User: My target is an Ig-like domain-containing protein from Pleosporaceae. What chemical problem does its site pose for a 67-residue helical minibinder?

Target: MDSLPAPFSIEIDGSPISKPASDAQDQTHASTGTEPAVFELKNKRLQCDGHVLARALAEDRSFSPKKVWWFKADTATPIYDVVANKDGDSYQLQFSGAGLMTESGNVYADLMGDNGAKVVLKMQS

Starting binder: GAEETRRERDRIDGQMQTLSMALRRVREGPDKSRAAAALAEAIKAEKRRLYRAYWEAEDELAALKAQ

The two are predicted to dock like this:
């Protein structure tokens, strides 16, 4: 699924992904926090407040988790698509085949699936 | 050639995505036996193998473009 029908917040192990800082520049590491980001998935872009949440195409080749970044919506930086899959009565996001996790409050893509974080989309409708 | 290598890379990427969905089903499923754990480890091992193959295909493409 390249788009979802309604806005949503994302919780990772009970902690919501927070809004990007209003002055965030391109390629800022995403974190969890107290002010939940409200996302829309449209045409394989996970959007929030003039930004998109994504993996960069330029990543190291280790098996380690990969940083998940805020990019400006008009970024020139090459980024991976984000898609959703149906999961019972909800959805799961794939960041080029990886689910989400956190480490010390920072958001990563769990490239190899070693972490097993519980990711919940809270749909707003 | 380059076209063939691009198709192989894309096929590997698709296989990795399929395995990621399978791994998630095993981990979130009700079966917590040793057999289920062994299946999860096997899926992860295959994902690692495919990830290496993906980058080998990328390196081949880069070499072909440099010619």
């Amino acid at each position: 699924m390249d788009s979802l029908p309604a806005p949503f917040s994302i919780e990772i192990d009970g902690s919501p992904i927070s809004k990007p800082a209003s002055d965030a520049q391109d390629q800022t590491h995403a974190s969890t926090g107290t002010e939940p980001a409200v996302f829309e998935l449209k045409n394989k872009r996970l959007q929030c407040d003039g930004h998109v949440l994504a993996r960069a195409l330029a990543e190291d080749r280790s098996f380690s988790p990969k940083k998940v970044w805020w990019f400006k919506a008009d970024t020139a930086t090459p980024i991976y698509d984000v898609v959703a899959n149906k999961d019972g009565d909800s959805y799961q996001l794939q960041f080029s085949g990886a689910g989400l996790m956190t480490e010390s409050g920072n958001v990563y893509a769990d490239l190899m699936g070693d972490n097993g974080a519980k990711v919940v989309l809270k749909m707003q409708s | 050639g380059a076209e063939e290598t691009r198709r192989e890379r894309d096929r590997i990427d698709g296989q990795m995505q399929t395995l990621s969905m399978a791994l998630r089903r095993v981990r979130e499923g009700p079966d917590k036996s040793r057999a289920a754990a062994a299946l999860a480890e096997a899926i992860k091992a295959e994902k690692r193998r495919l990830y290496r193959a993906y980058w080998e295909a990328e390196d081949e493409l880069a070499a072909l473009k440099a010619q």

Model: The site spreads across strands and loops, mixing exposed hydrophobic side chains with charged groups and open backbone. A binder has to cover the greasy parts while giving the polar ones partners in place of water. All structures and binding effects here come from computation, and only experiments could confirm them.

User: The first round changes binder aspartate 13 to glutamate, in helix 1. How does it fare?

Model: It ranks better and becomes the incumbent, the design that further mutations build on and are compared with. Aspartate only grazes target Ser96, whereas glutamate rests against it and forms a hydrogen bond. The extra methylene probably supplies the reach.

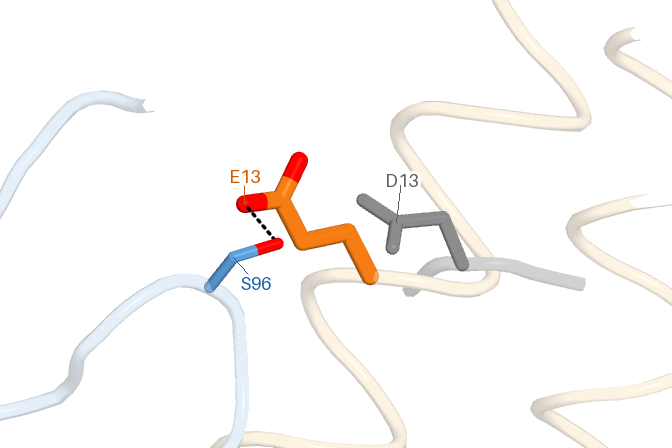
Aspartate 13 to glutamate beside target Ser96, with the old side chain gray, the new one orange and the target blue. Only one of the repeated predictions is pictured each time, with dashes for its possible hydrogen bonds; the description keeps to bonds found in a majority of the models.

User: What about arginine 27 to tyrosine in helix 1, with arginine 52 to tryptophan in helix 2?

Model: Predicted affinity falls sharply, so the incumbent stays. Tyr27 keeps the hydrogen bond to the target's Gly113 backbone, and Trp52 still meets target Phe63. Losses appear elsewhere, including binder Arg24's salt bridge to target Asp87. Removing positive charge near an acidic surface may contribute, but neither mutation can be singled out.

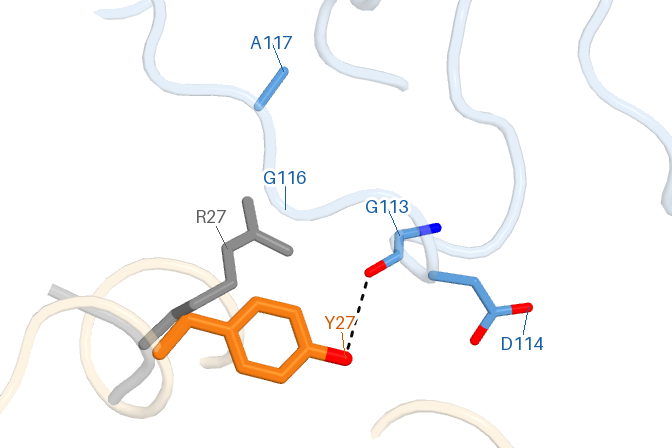
Arginine 27 to tyrosine, with target Gly113, Asp114 and Gly116.

User: And arginine 25 to tyrosine, in helix 1?

Model: This ranks worse and is dropped. Arg25 forms a salt bridge with target Asp87 in the incumbent, while the neutral tyrosine finds no lasting partner, which likely explains the cost.

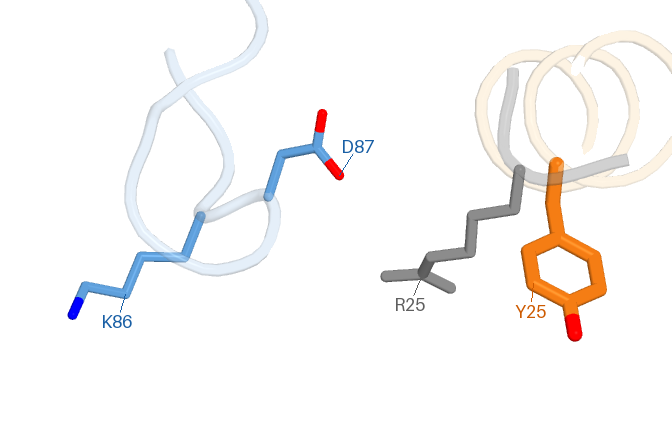
Arginine 25 to tyrosine, with target Lys86 and Asp87.

User: What happens with lysine 47 to alanine and aspartate 59 to proline, both in helix 2?

Model: The pair is predicted to impair binding severely. Lys47 hydrogen-bonds to the target backbone at Gly97 and Leu111, whereas alanine merely brushes target Met112. Proline gives up the salt bridge to target Arg61, and the binder shifts position. Lost bonds, a helix distorted by proline, or both could be responsible.

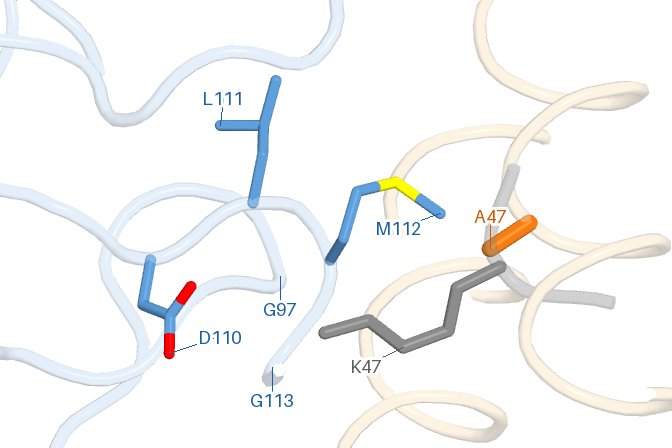
Lysine 47 to alanine, with target Gly97, Leu111 and Met112.

User: How about lysine 44 to asparagine, in helix 2?

Model: It is predicted to be harmful. The salt bridge to target Asp114 becomes a hydrogen bond, and binder Lys47 loses its bond to target Gly97. A short, neutral amide seems a poorer partner for this carboxylate than a long, charged amine.

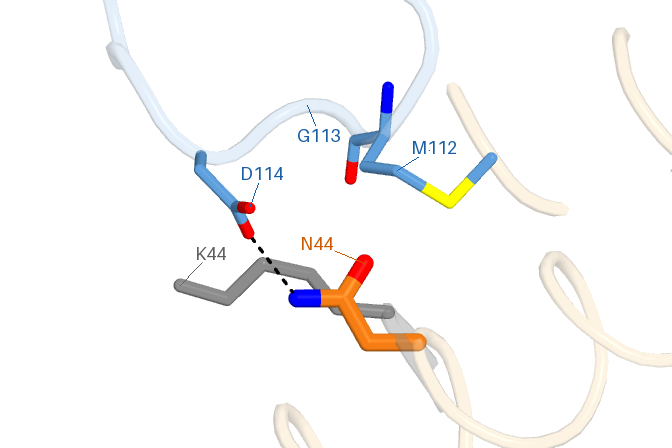
Lysine 44 to asparagine, with target Met112, Gly113 and Asp114.

User: The next round pairs arginine 24 to lysine, in helix 1, with aspartate 59 to arginine. What follows?

Model: The pair is predicted to be harmless, ranking about level, and the incumbent stays. Lys24 preserves the salt bridge to target Asp87 and the contact with Gln92. Arg59 lies against target Arg61, replacing a salt bridge with like charges. That bridge may be dispensable, or new contacts, such as binder Tyr54 against target Tyr80, may compensate.

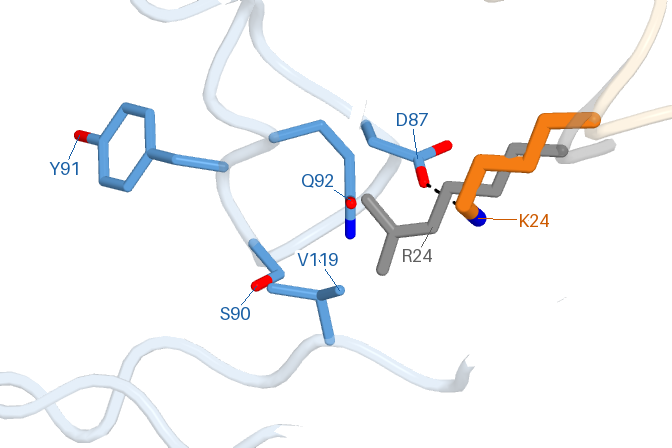
Arginine 24 to lysine, with target Asp87 and Gln92.

User: What of arginine 48 to asparagine with tyrosine 54 to tryptophan, in helix 2?

Model: Predicted affinity falls. Arg48 lies across target Phe63 and Met112, but asparagine reaches only Phe63. Trp54 makes fuller contact with target Tyr80, while binder Tyr51 loses touch with Met112. Poorer coverage of that methionine is a possible cause, though the two mutations are not separated.

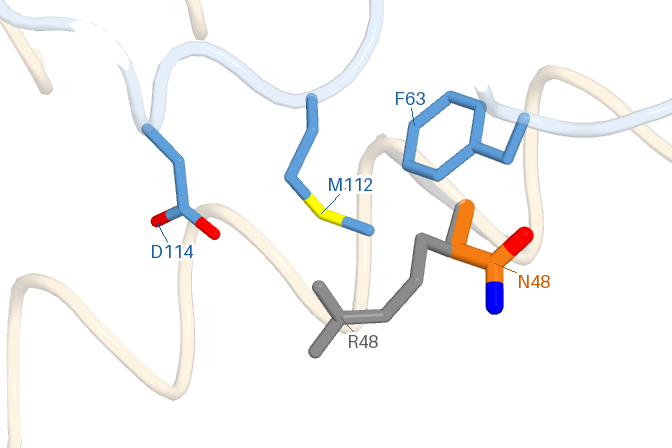
Arginine 48 to asparagine, with target Phe63, Met112 and Asp114.

User: And methionine 16 to isoleucine in helix 1, with alanine 57 to valine in helix 2?

Model: This design ranks better and becomes the incumbent. Local contacts hardly explain it: Met16 skims target Gly97 and Leu111, Ile16 skims only Gly97, and neither residue at 57 steadily touches the target. The benefit may be indirect, since binder Arg27 gains a hydrogen bond to the target's Met112 backbone and a salt bridge to Asp114.

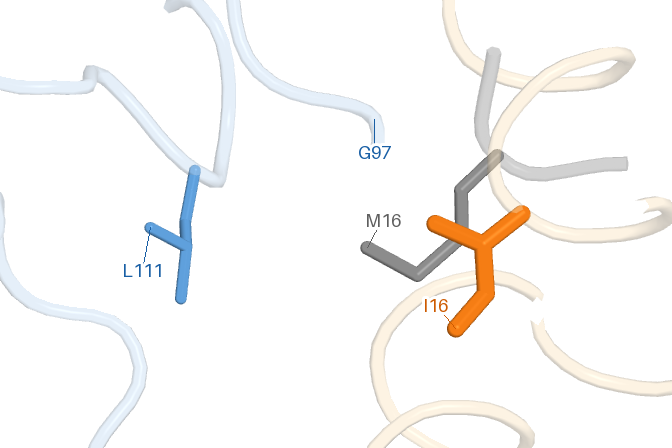
Methionine 16 to isoleucine, with target Gly97 and Leu111.

User: How do alanine 42 to isoleucine and tyrosine 51 to tryptophan fare, in helix 2?

Model: Together they rank worse. Position 42 has no stable target contact either way. Tyr51 nestles among target Phe63, Leu111 and Met112, and tryptophan loses Met112, as does binder Arg27. The larger ring may fit this patch less well, although an effect of Ile42 cannot be excluded.

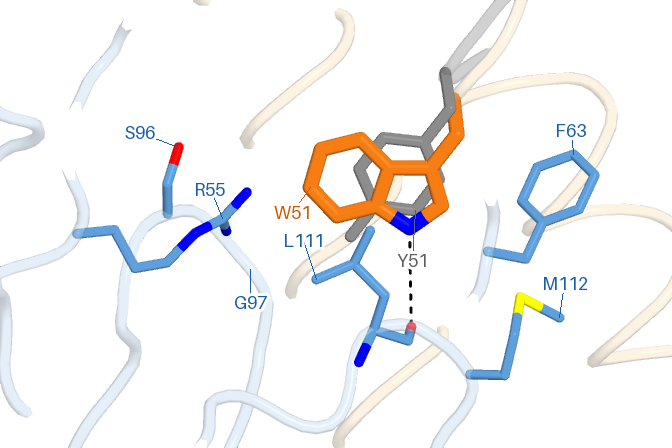
Tyrosine 51 to tryptophan, with target Phe63, Leu111 and Met112.

User: What does tyrosine 54 to glutamate do?

Model: It is predicted to be very harmful. Glutamate still touches target Tyr80 and adds a hydrogen bond to Ser96, but the binder moves, and its Glu13 and Ser20 lose their hydrogen bonds to target Ser96 and Gly97. The new carboxylate may compete with Glu13, gaining a local bond at the expense of the wider fit.

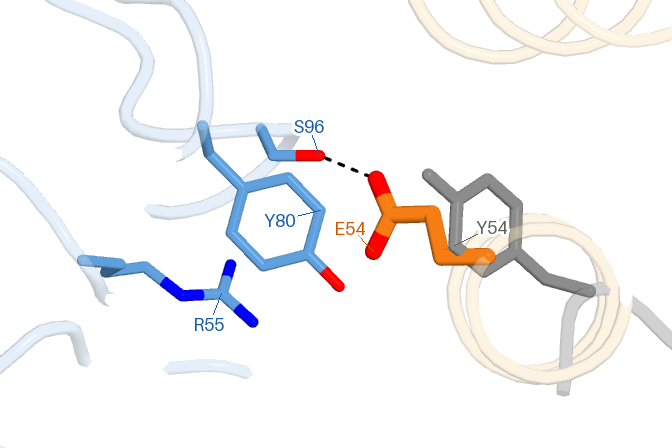
Tyrosine 54 to glutamate, with target Arg55, Tyr80 and Ser96.

User: And arginine 48 to tryptophan, alone?

Model: It ranks far worse. Tryptophan retains target Phe63 but not Met112, and binder Arg27 loses its bond to the Met112 backbone. A rigid, neutral ring apparently cannot stand in for arginine's flexible, charged chain.

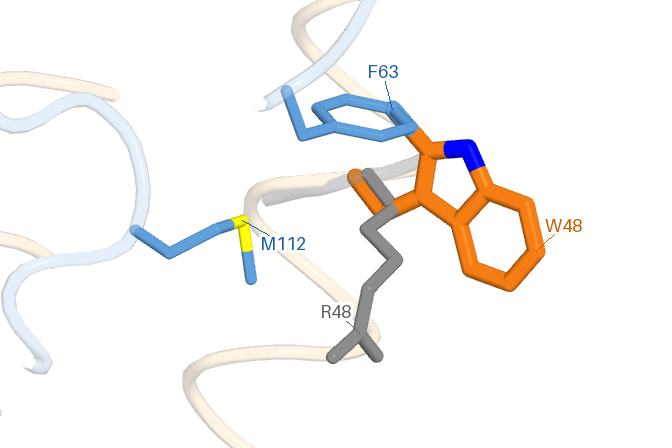
Arginine 48 to tryptophan, with target Phe63 and Met112.

User: This round returns valine 57 to alanine and changes lysine 65 to glutamate, near the end of helix 2. What is the effect?

Model: Predicted affinity is about unchanged, and the incumbent keeps Val57 and Lys65. Neither position engages the target steadily, before or after. This hints that Ile16 matters more than Val57 in their joint gain, though Glu65 clouds the comparison.

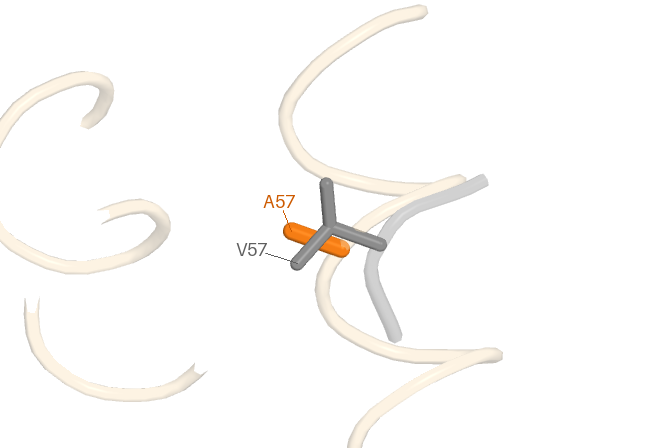
Valine 57 to alanine, with no target residue near enough to show.

User: What about tryptophan 55 to tyrosine, in helix 2?

Model: Predicted affinity falls steeply. Trp55 spans target Arg61, Ser62 and Phe63, while tyrosine misses Ser62, and binder Arg27 again loses its bond to target Met112. The broader indole probably covers this loop better, though the contact changes look modest for so large an effect.

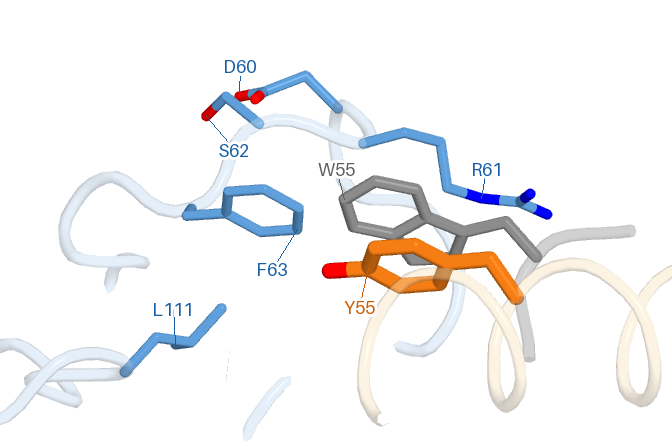
Tryptophan 55 to tyrosine, with target Arg61, Ser62 and Phe63.

User: And arginine 48 to phenylalanine with aspartate 59 to tryptophan?

Model: The combination is predicted to impair binding greatly. Trp59 exchanges the salt bridge with target Arg61 for simple contact, and binder Arg27's bond to target Met112 disappears. Phe48 keeps both target Phe63 and Met112, so touching them may not suffice. Every replacement tried at 48 removes positive charge, a plausible common cause, but Trp59 could share the cost here.

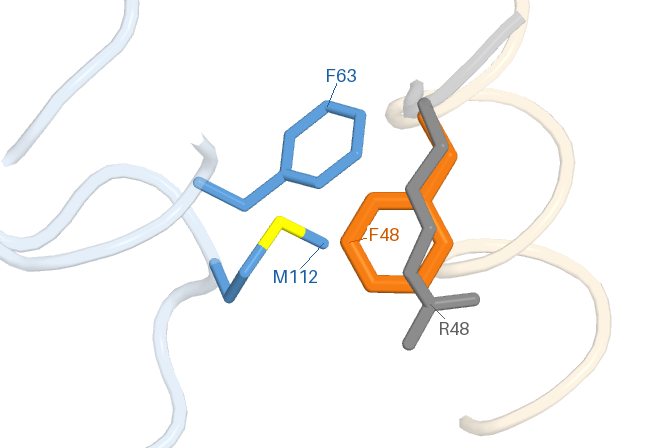
Arginine 48 to phenylalanine, with target Phe63 and Met112.

User: How does glutamate 58 to valine do, in helix 2?

Model: It is predicted to improve binding and joins the incumbent. Glutamate only skirts target Leu57, Arg61 and Tyr80, whereas valine settles against Leu57, plausibly a better match of nonpolar surfaces. Binder Tyr51 and Tyr54 also gain hydrogen bonds to target Ser96, while Glu13 loses its own.

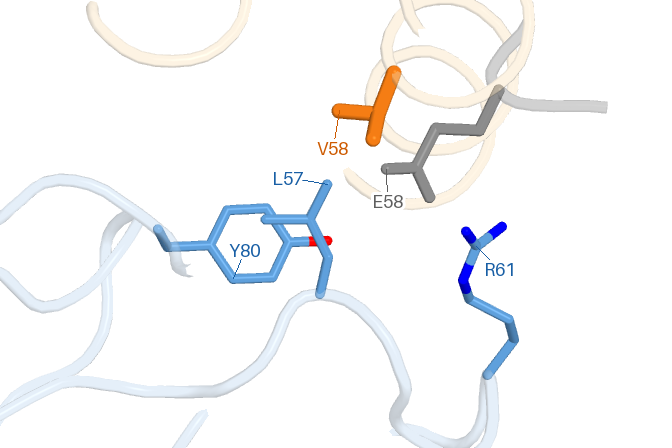
Glutamate 58 to valine, with target Leu57, Arg61 and Tyr80.

User: What about glutamine 17 to arginine and methionine 21 to glutamate, in helix 1?

Model: They rank far worse. Gln17 rests against target Gln94, while Arg17 instead makes a backbone-mediated hydrogen bond with it. Position 21 touches the target only lightly in either form. Binder Glu13 and Ile16 lose their snug fit against target Ser96 and Gly97, suggesting that one or both new charges disturb the seating of helix 1.

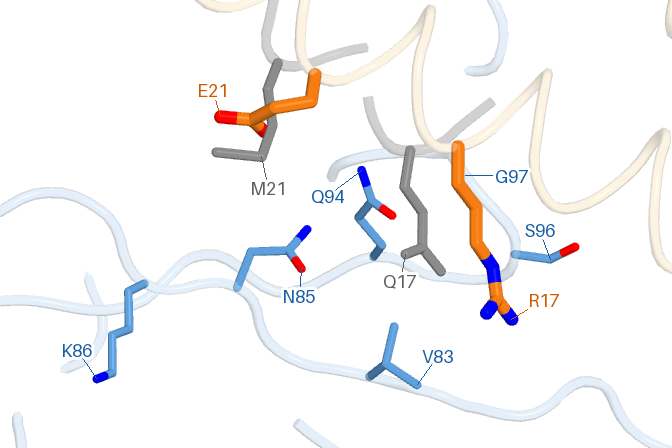
Glutamine 17 to arginine and methionine 21 to glutamate, with target Asn85, Lys86 and Gln94.

User: And arginine 27 to serine?

Model: This mutation is predicted to be harmful and is not kept. Arg27 hydrogen-bonds to the target backbone at Met112 and Gly113 and pairs with Asp114. Serine holds none of these, presumably lacking both the reach and the charge.

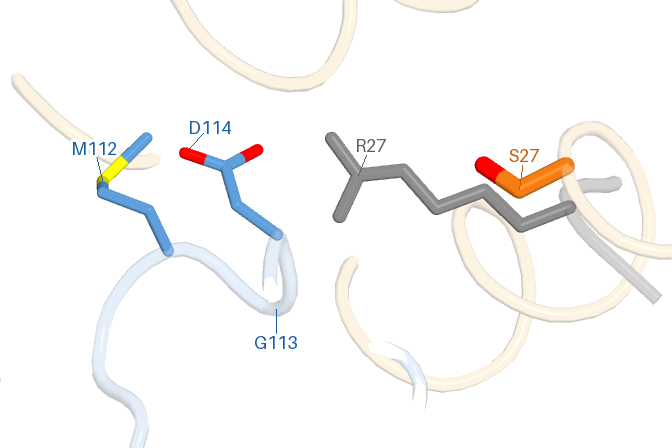
Arginine 27 to serine, with target Met112, Gly113 and Asp114.

User: Which design ranks best overall?

Model: It carries aspartate 13 to glutamate, methionine 16 to isoleucine, alanine 57 to valine and glutamate 58 to valine. It ranks far better than the start, and its interface is predicted with confidence.

Its sequence: GAEETRRERDRIEGQIQTLSMALRRVREGPDKSRAAAALAEAIKAEKRRLYRAYWEVVDELAALKAQ

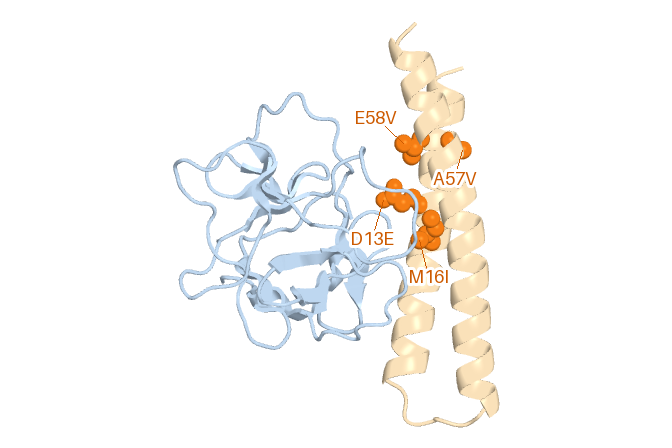
The final complex, with the target pale blue, the binder pale orange and side chains that differ from the start as orange spheres.

User: So what does this target want from a binder?

Model: The predictions favor an aromatic and nonpolar face on helix 2: Tyr51 against target Phe63, Leu111 and Met112, Tyr54 against target Tyr80 and Ser96, Trp55 across target Arg61 and Phe63, and Val58 beside target Leu57.

Around that face they favor long, positive side chains. Binder Arg27 and Lys44 pair with target Asp114, Lys47 bonds to the target's Leu111 backbone, and Arg48 covers target Phe63 and Met112. Either arginine or lysine at 24 appears to suit target Asp87. Along helix 1, the preferred design sets Glu13 against target Ser96, Gln17 against target Gln94, and Ile16 and Ser20 at target Gly97.

The predictions disfavor neutral replacements for the binder's basic residues at 25, 27, 44 and 48, a carboxylate at 54 and a smaller ring at 55. Alanine at 47, tryptophan at 51, proline at 59 and new charges at 17 and 21 also look unfavorable, though that evidence comes only from paired mutations.